The target was acyl-coenzyme A thioesterase THEM4 from Omnitrophica bacterium.

Target sequence: MKKLELKDDGFCFVCGKKNRFGLKIDFTLEKPDKISCEFTPQKQHQGYANIVHGGIIGLILDEAMVQLLWKQGKLAVTADFQMRLREAAYTGEKLNFCARITKRKKRLIHTEATCCNMRGGIIAHAQAKCVLV

Starting antibody Fv: VH: EVQLQQSGAELVKPGASVKLSCTASGFTVYDYFIHWVKQRPEQGLEWIGRIYSRFEIIKYDPKFQGKATITADTSSNTAYLQLSSLTSEDTAVYYCARESPLDYWGQGTTLTVSS VL: DIVLTQSQKFMSTSVGDRVSVTCKASQNVGKNLAWYQQKPGQSPKALIYSATRRSSGVPDRFTGSGSGTDFTLTISNVQSEDLAEYFCQQSYSYTPTFGGGTKLEIK

This is the structural model for those sequences.
């Protein structure tokens, strides 16, 4: 069976520098197994008025976990992604995202990520299972 | 049923250190930010810092860098505030609180620094 | 640091009145402002977050308004149990700060 070929062409919606409509988020590797970023959602990222669309939160959480693996030279696909939204996020408020590797079992890598606001409120928590290609 | 129970009052001498505790019930400290706040009658409320131990996220107000150390122990479900090199300026009530807005507060611990 | 000024340190009112507590930020904090109530001998209690949103279990006679630099906590139909000190707090910066407090007394 053919293996999946994974390439970065700069058009990722979250981190791609060539995507004019993307978020262009920069991720900082804090430790070999921990990554972070900041993002301040604007009007165009809302769902209901002044409330950040939960899907935007999910996109950044997923990307944080993928970026963590990518920066370690690991090519992986997300096999399972679960997110719990705990509090609303509001447009114009800076958000902090963090992701870490929790476990590796052969080709399966477990990751988790969180989003919090500047007040220390936990907006969301996500978990993923990623499979090395 | 969420509660934060703080340790009892402390009377300590200048130059000493003290470690205040904040034990949670109804939730795990591992999964929330726990904040520490200082209150003096004429100075009001001062935010010291917070910890989210699952992701090892710890933040301090610069005024408390080197003075305060915030830790948490998941097995005892307890957050700690250690204050070093105590002076009379550290005499205050210290609160722990969960999340933003700070919606659950402990009862406070009175610290008196007296020579 | 972002300074929050509550210009009235003391206010007097009567049961049934409407009272407004003000808070002015030294810079634009958007909607990143909360209000806390502290009754005598008690810990602070969260009332309002994000400038206008009531915390769980807070009576609807407490309302928050404003954005940017000027914020107001309004208590309508004041009750005797509203005797407390009221603090604003900003969370726009990484180092939250509190206002100096406003003590509300009931005549």
């Amino acid at each position: 069976m053919k293996k999946l070929e994974l390439k970065d062409d700069g058009f990722c919606f979250v981190c791609g520098k060539k995507n004019r409509f993307g978020l262009k988020i920069d991720f900082t590797l804090e430790k070999p197994d921990k990554i972070s970023c900041e993002f301040t959602p604007q009007k165009q990222h809302q769902g209901y008025a002044n409330i950040v669309h939960g899907g935007i939160i999910g996109l950044i959480l997923d990307e944080a976990m993928v970026q963590l693996l990518w920066k370690q030279g690991k090519l992986a696909v997300t096999a399972d992604f679960q997110m719990r939204l705990r509090e609303a996020a509001y447009t114009g408020e800076k958000l902090n995202f963090c992701a870490r590797i929790t476990k590796r079992k052969k080709r399966l890598i477990h990751t988790e990520a969180t989003c919090c606001n500047m007040r220390g409120g936990i907006i969301a928590h996500a978990q993923a299972k990623c499979v090395l290609v | 049923e969420v509660q934060l129970q703080q340790s009892g009052a402390e009377l300590v001498k200048p130059g000493a250190s003290v470690k205040l505790s904040c034990t949670a019930s109804g939730f795990t400290v591992y999964d929330y930010f726990i904040h520490w706040v200082k209150q003096r009658p004429e100075q009001g409320l001062e935010w010291i810092g917070r910890i989210y131990s699952r992701f090892e996220i710890i933040k301090y107000d610069p005024k408390f860098q080197g003075k305060a150390t915030i830790t948490a122990d998941t097995s005892s479900n307890t957050a700690y505030l250690q204050l070093s090199s105590l002076t009379s300026e550290d005499t205050a009530v210290y609160y722990c609180a969960r999340e933003s807005p700070l919606d659950y507060w402990g009862q406070g611990t009175t610290l008196t620094v007296s020579s | 640091d972002i300074v929050l000024t509550q210009s009235q340190k003391f206010m007097s009112t009567s049961v049934g009145d409407r009272v407004s507590v003000t808070c002015k930020a030294s810079q634009n904090v958007g909607k990143n402002l909360a209000w806390y109530q502290q009754k005598p001998g008690q810990s602070p209690k969260a009332l309002i977050y994000s400038a206008t949103r009531r915390s769980s279990g807070v009576p609807d006679r407490f309302t928050g308004s404003g954005s940017g630099t000027d914020f107001t906590l309004t208590i309508s139909n004041v009750q005797s149990e509203d005797l407390a000190e009221y603090f604003c707090q900003q969370s726009y910066s990484y180092t939250p700060t509190f206002g100096g407090g406003t003590k509300l007394e009931i005549k």

All structures and binding effects here were computed, so experiments might tell a different story.

## Step 1: H:D31Y

For the H:D31Y variant, predicted binding deteriorated. (H: and L: mark the binder's heavy and light chains, target residues go unprefixed, and each chain is numbered sequentially.) Either residue hydrogen-bonded to R86 through its backbone, so the ring added no contact. Elsewhere H:R54 and H:F55 gained contacts while H:E56 lost a bond to K34, leaving the cause unclear. The starting design remained the template, meaning the best design so far.

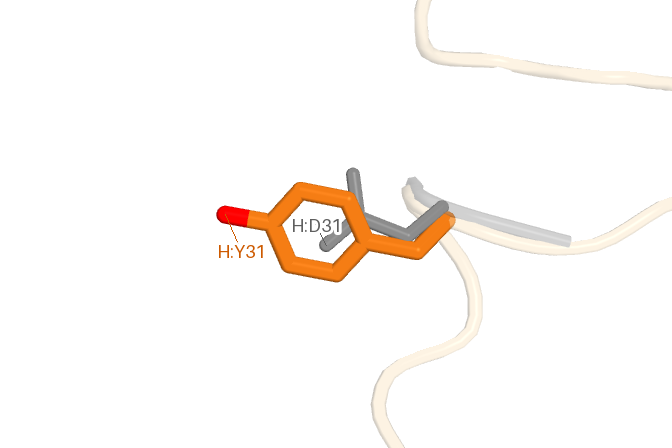
Here is H:D31Y, old side chain gray and new orange, with no target residue near enough to appear in blue. Throughout, dashed lines are the polar contacts of just the one model drawn; only those that persist from model to model count as bonds in the text.

## Step 2: H:F55S

Given H:F55S, the binder was expected to bind far less strongly. This CDR-H2 phenylalanine had rested against C98, R100, E112, A113, T114 and H125 on the target's strands. With serine, the binder could not be placed reliably, plausibly because so small a group could not cover that surface.

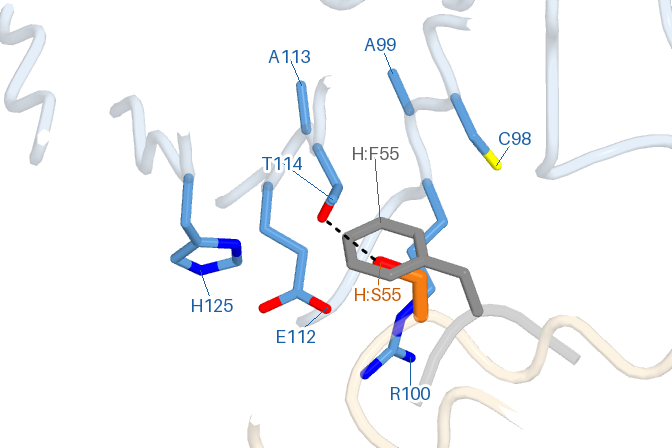
H:F55S is shown with C98, R100, E112, T114 and H125.

## Step 3: H:Y52L

Under H:Y52L, modelled binding was far worse. The tyrosine had hydrogen-bonded to T114 and leaned on T114 and I122. Leucine gave no dependable structure, which suggested that grease alone could not stand in for the ring and its hydroxyl.

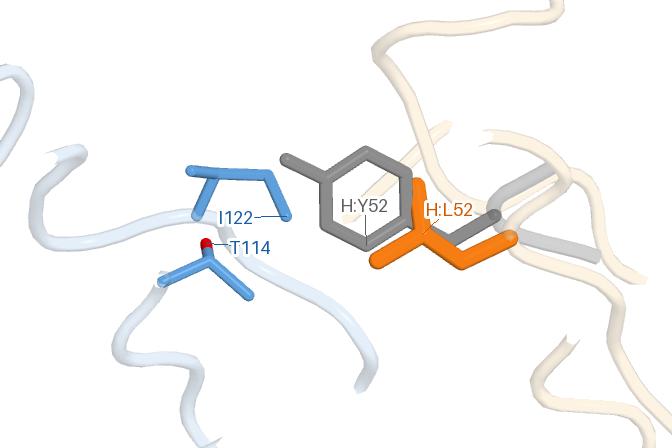
H:Y52L appears beside T114 and I122.

## Step 4: H:D31S+L:Y94F

The binder bearing H:D31S+L:Y94F underperformed the template in the predictions. Serine lost the backbone hydrogen bond to R86, while phenylalanine stayed against M118 but had no hydroxyl to offer E38. Either loss could have been responsible.

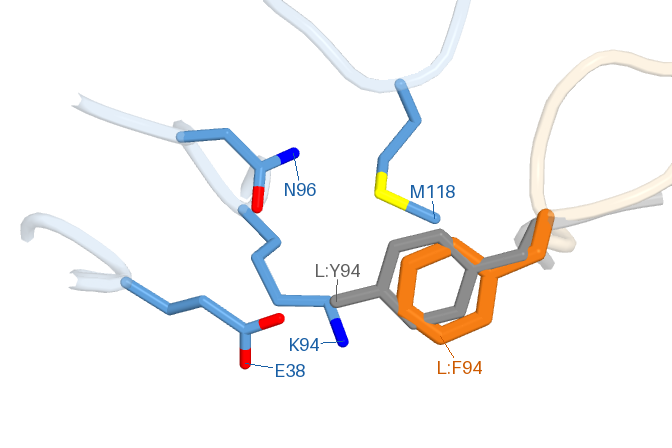
L:Y94F is drawn with E38, K94, N96 and M118.

## Step 5: L:S91K

L:S91K made little difference to predicted binding and was not kept. Lysine lay against R119 as serine had, with no evident net penalty for bringing positive charges together. Gains and losses among the heavy chain's contacts may have cancelled out.

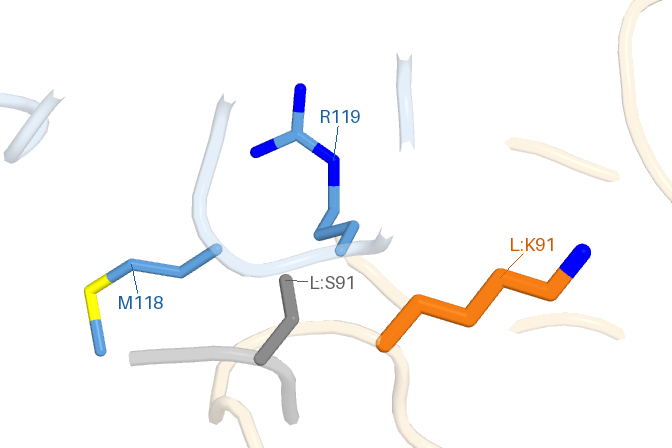
This view shows L:S91K with M118 and R119.

## Step 6: H:R50W

For the H:R50W variant, computed binding deteriorated sharply. Arginine had hydrogen-bonded to the backbone of M118 and nestled against G120. The new complex was too uncertain to read, but a rigid, bulky ring probably suited this target loop less than a flexible hydrogen-bond donor.

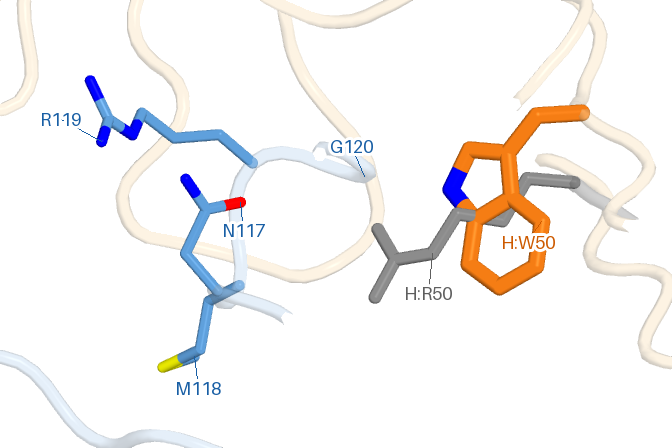
H:R50W appears with N117, M118, R119 and G120.

## Step 7: H:F55V

Once edited by H:F55V, the binder was predicted to bind much less strongly. No trustworthy arrangement emerged. Valine was hydrophobic too, but presumably too short to span the strands as the flat ring had.

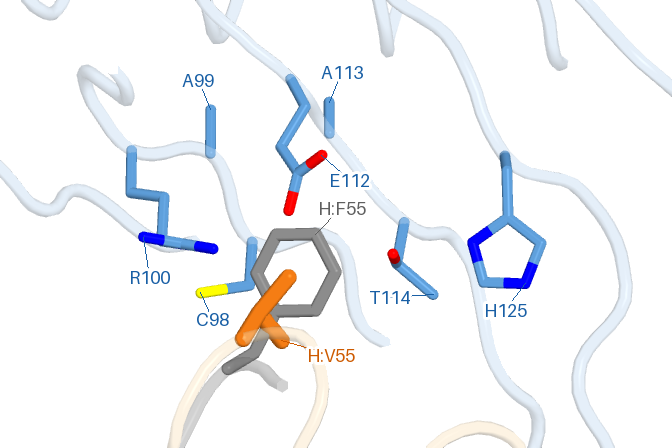
H:F55V is shown among C98, R100, E112, T114 and H125.

## Step 8: H:I34L+H:F55Y

Under H:I34L+H:F55Y, predicted binding was far worse, and the binder's position was unresolved. H:I34 had made no lasting target contact. The added hydroxyl at H:55 might have crowded the strands, or leucine might have disturbed CDR-H1; the pair did not separate these possibilities.

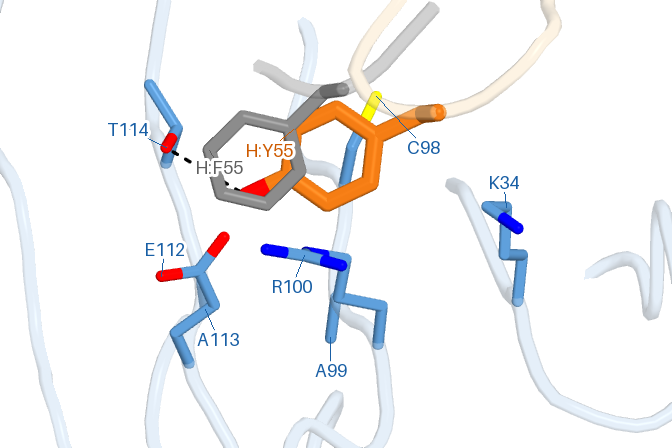
H:F55Y is drawn with K34, C98, R100, E112 and T114.

## Step 9: L:N32Y

The binder bearing L:N32Y outperformed the template in the predictions and took its place. Asparagine in CDR-L1 had only grazed E93, whereas tyrosine hydrogen-bonded to it and pressed against both E93 and R119. That longer reach apparently outweighed losses elsewhere, including the bonds from H:Y32 to R86 and from L:Y94 to E38.

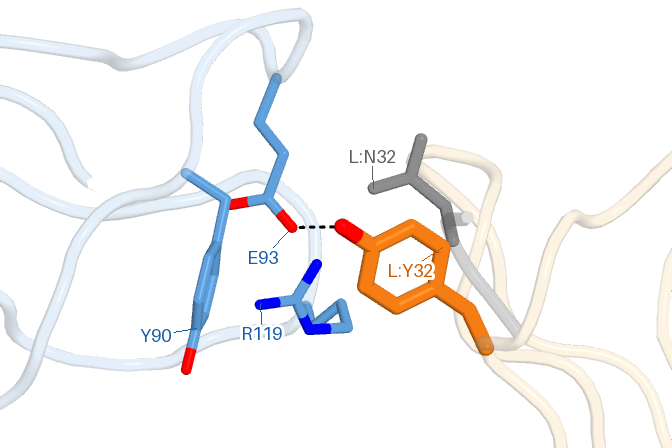
L:N32Y appears with Y90, E93 and R119.

## Step 10: H:F55A

H:F55A severely impaired modelled binding. Alanine kept its backbone hydrogen bond to K34, but all of the ring's packing vanished. This pointed to the side chain as the source of the position's value.

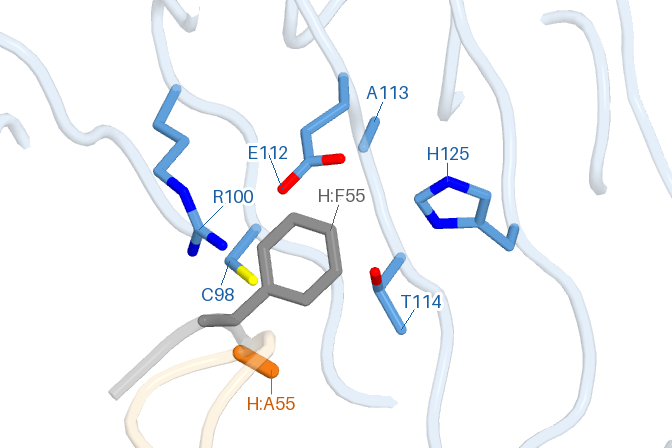
Here H:F55A is seen with C98, R100, E112, T114 and H125.

## Step 11: L:P96Y

For the L:P96Y variant, predicted binding declined. Proline had made no consistent target contact, and tyrosine added a hydrogen bond to the R119 backbone, although H:E56 lost its bond to K34. The contacts gave no clear explanation; perhaps proline had held CDR-L3 in shape.

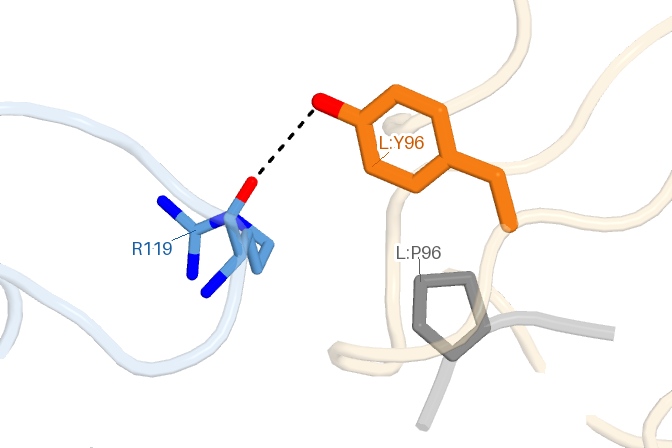
L:P96Y is shown beside R119.

## Step 12: L:Y94W

With L:Y94W, the binder was expected to bind about as strongly, so the template stood. Tyrosine had by now bonded to N96 while touching M118. Tryptophan bonded to E38 and spread across E38, K94, N96, N117 and M118. However, H:E99 lost its salt bridge to R86 and L:Y32 lost contacts with E93 and R119, possibly offsetting the gain.

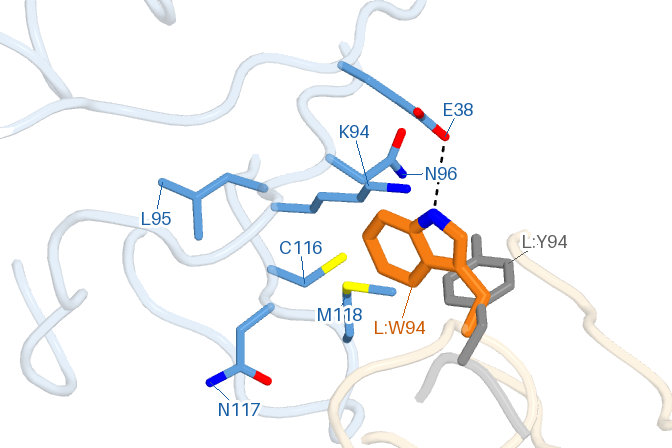
L:Y94W is drawn with E38, K94, N96, N117 and M118.

## Step 13: H:F55L

Under H:F55L, computed binding was much worse, with no reliable placement on the target. Even a sizeable hydrophobic side chain seemed unable to reproduce the fit of phenylalanine's flat face against the strands.

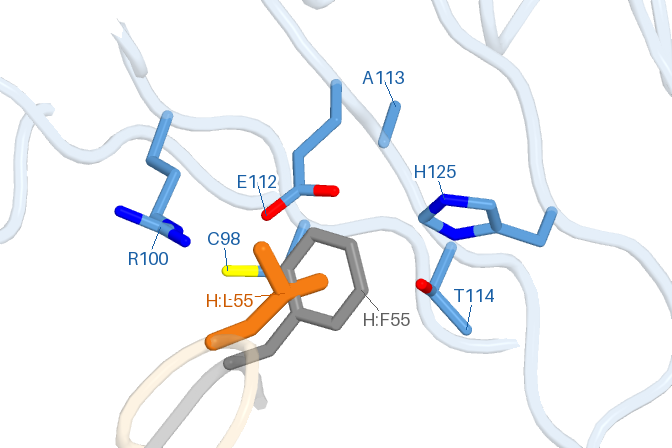
H:F55L appears among C98, R100, E112, T114 and H125.

## Step 14: H:Y30S

The binder bearing H:Y30S was predicted to outperform the template, and the replacement was carried forward. Serine gave up tyrosine's hydrogen bond to R100 and made no regular contact of its own. Meanwhile H:Y52 regained its bond to T114, and L:Y32 lost its packing against E93. A smaller residue may have let neighbouring CDR-H2 settle, but the local contacts did not explain the gain.

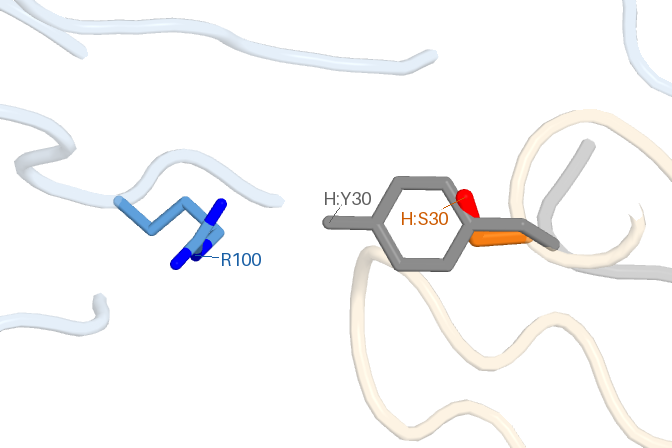
H:Y30S is shown next to R100.

## Step 15: H:F33Q

H:F33Q impaired predicted binding. Phenylalanine had covered C116, G120 and I122. Glutamine kept the latter two and hydrogen-bonded to the G120 backbone, but left C116. This largely nonpolar patch appeared to value the ring above an extra polar bond.

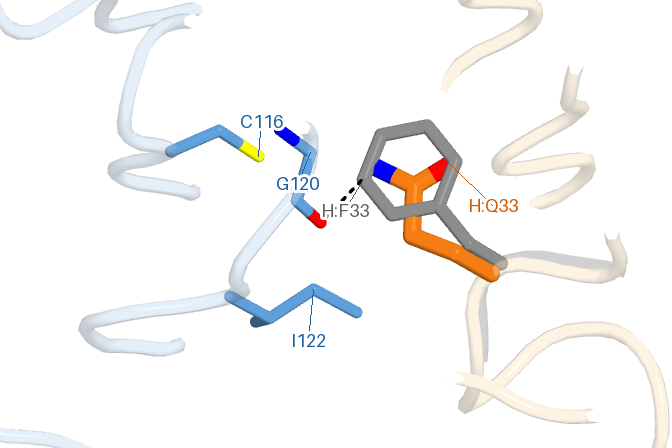
This view shows H:F33Q with C116, G120 and I122.

## Step 16: H:Y32V+L:S55F

For the H:Y32V+L:S55F variant, modelled binding improved, and both replacements entered the template. Valine merely brushed R86 and I122, as tyrosine had, and L:55 had no persistent target contact before or after. Elsewhere H:S100 in CDR-H3 gained packing on G120 and a hydrogen bond to its backbone, while H:E99 no longer sat near the like-charged E87. The benefit looked indirect, and neither replacement could be credited alone.

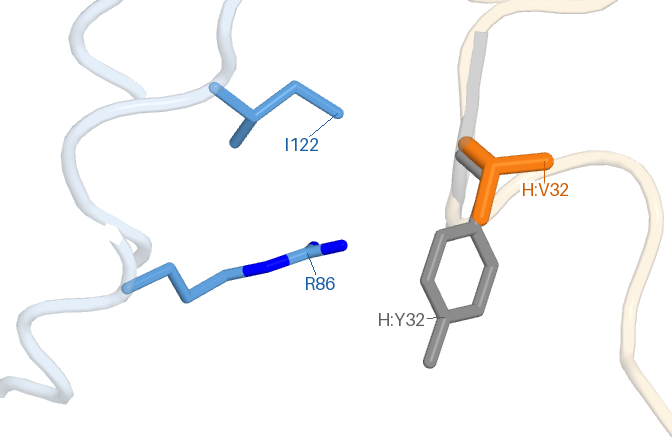
H:Y32V is drawn with R86 and I122.

## Step 17: H:Y52Q+L:Y94R

Given H:Y52Q+L:Y94R, the binder was expected to bind far less strongly. Glutamine lost tyrosine's bond to T114 and its packing, retaining only a faint touch on I122. Arginine stayed against M118 but brought a positive charge near K94. Both could have hurt, although step 3 had already shown that H:52 was sensitive by itself.

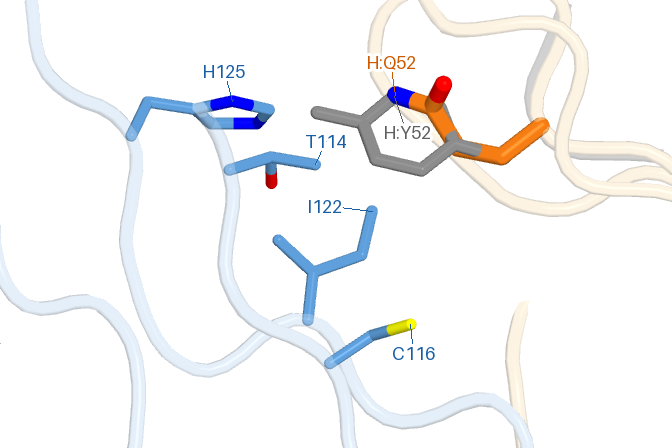
H:Y52Q appears with T114, C116, I122 and H125.

## What the predictions favored

The best design carried H:Y30S+H:Y32V+L:N32Y+L:S55F. It was predicted to bind far better than the start, and its interface was modelled with confidence.

Final sequence: VH: EVQLQQSGAELVKPGASVKLSCTASGFTVSDVFIHWVKQRPEQGLEWIGRIYSRFEIIKYDPKFQGKATITADTSSNTAYLQLSSLTSEDTAVYYCARESPLDYWGQGTTLTVSS VL: DIVLTQSQKFMSTSVGDRVSVTCKASQNVGKYLAWYQQKPGQSPKALIYSATRRFSGVPDRFTGSGSGTDFTLTISNVQSEDLAEYFCQQSYSYTPTFGGGTKLEIK

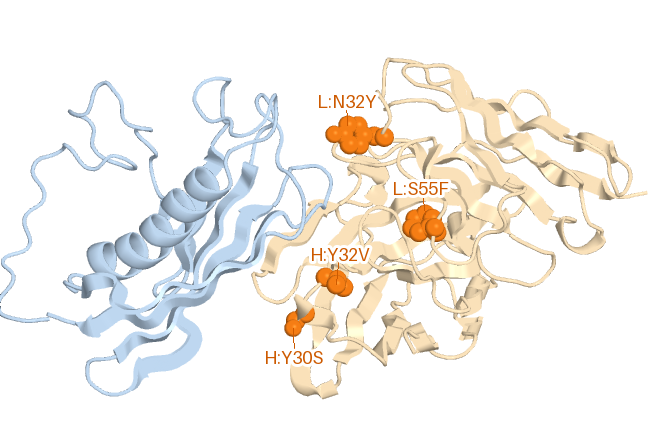
The whole final complex shows the target in pale blue, the binder in pale orange and the replaced side chains as orange spheres.

Above all, the predictions favored aromatic rings against the target's strands: phenylalanine at H:55 over the patch around C98 and T114, tyrosine at H:52 bonding to T114, and phenylalanine at H:33 spanning C116 and the adjoining loop. On the target's loops they favored arginine at H:50 to reach the M118 backbone, and tyrosine at L:32, which ended up hydrogen-bonded to both E93 and R119. H:S100 on G120, L:Y94 on M118 and salt bridges from H:R54 to E112, H:E56 to K31 and H:E99 to R86 surrounded that core.

At the margins, they favored serine at H:30 and, as a pair, valine at H:32 with phenylalanine at L:55, while keeping H:D31 and L:P96. They went against trading the core rings for aliphatic or small polar side chains, and against tryptophan at H:50. An added hydrogen bond or a broader footprint was not, by itself, enough to improve predicted binding.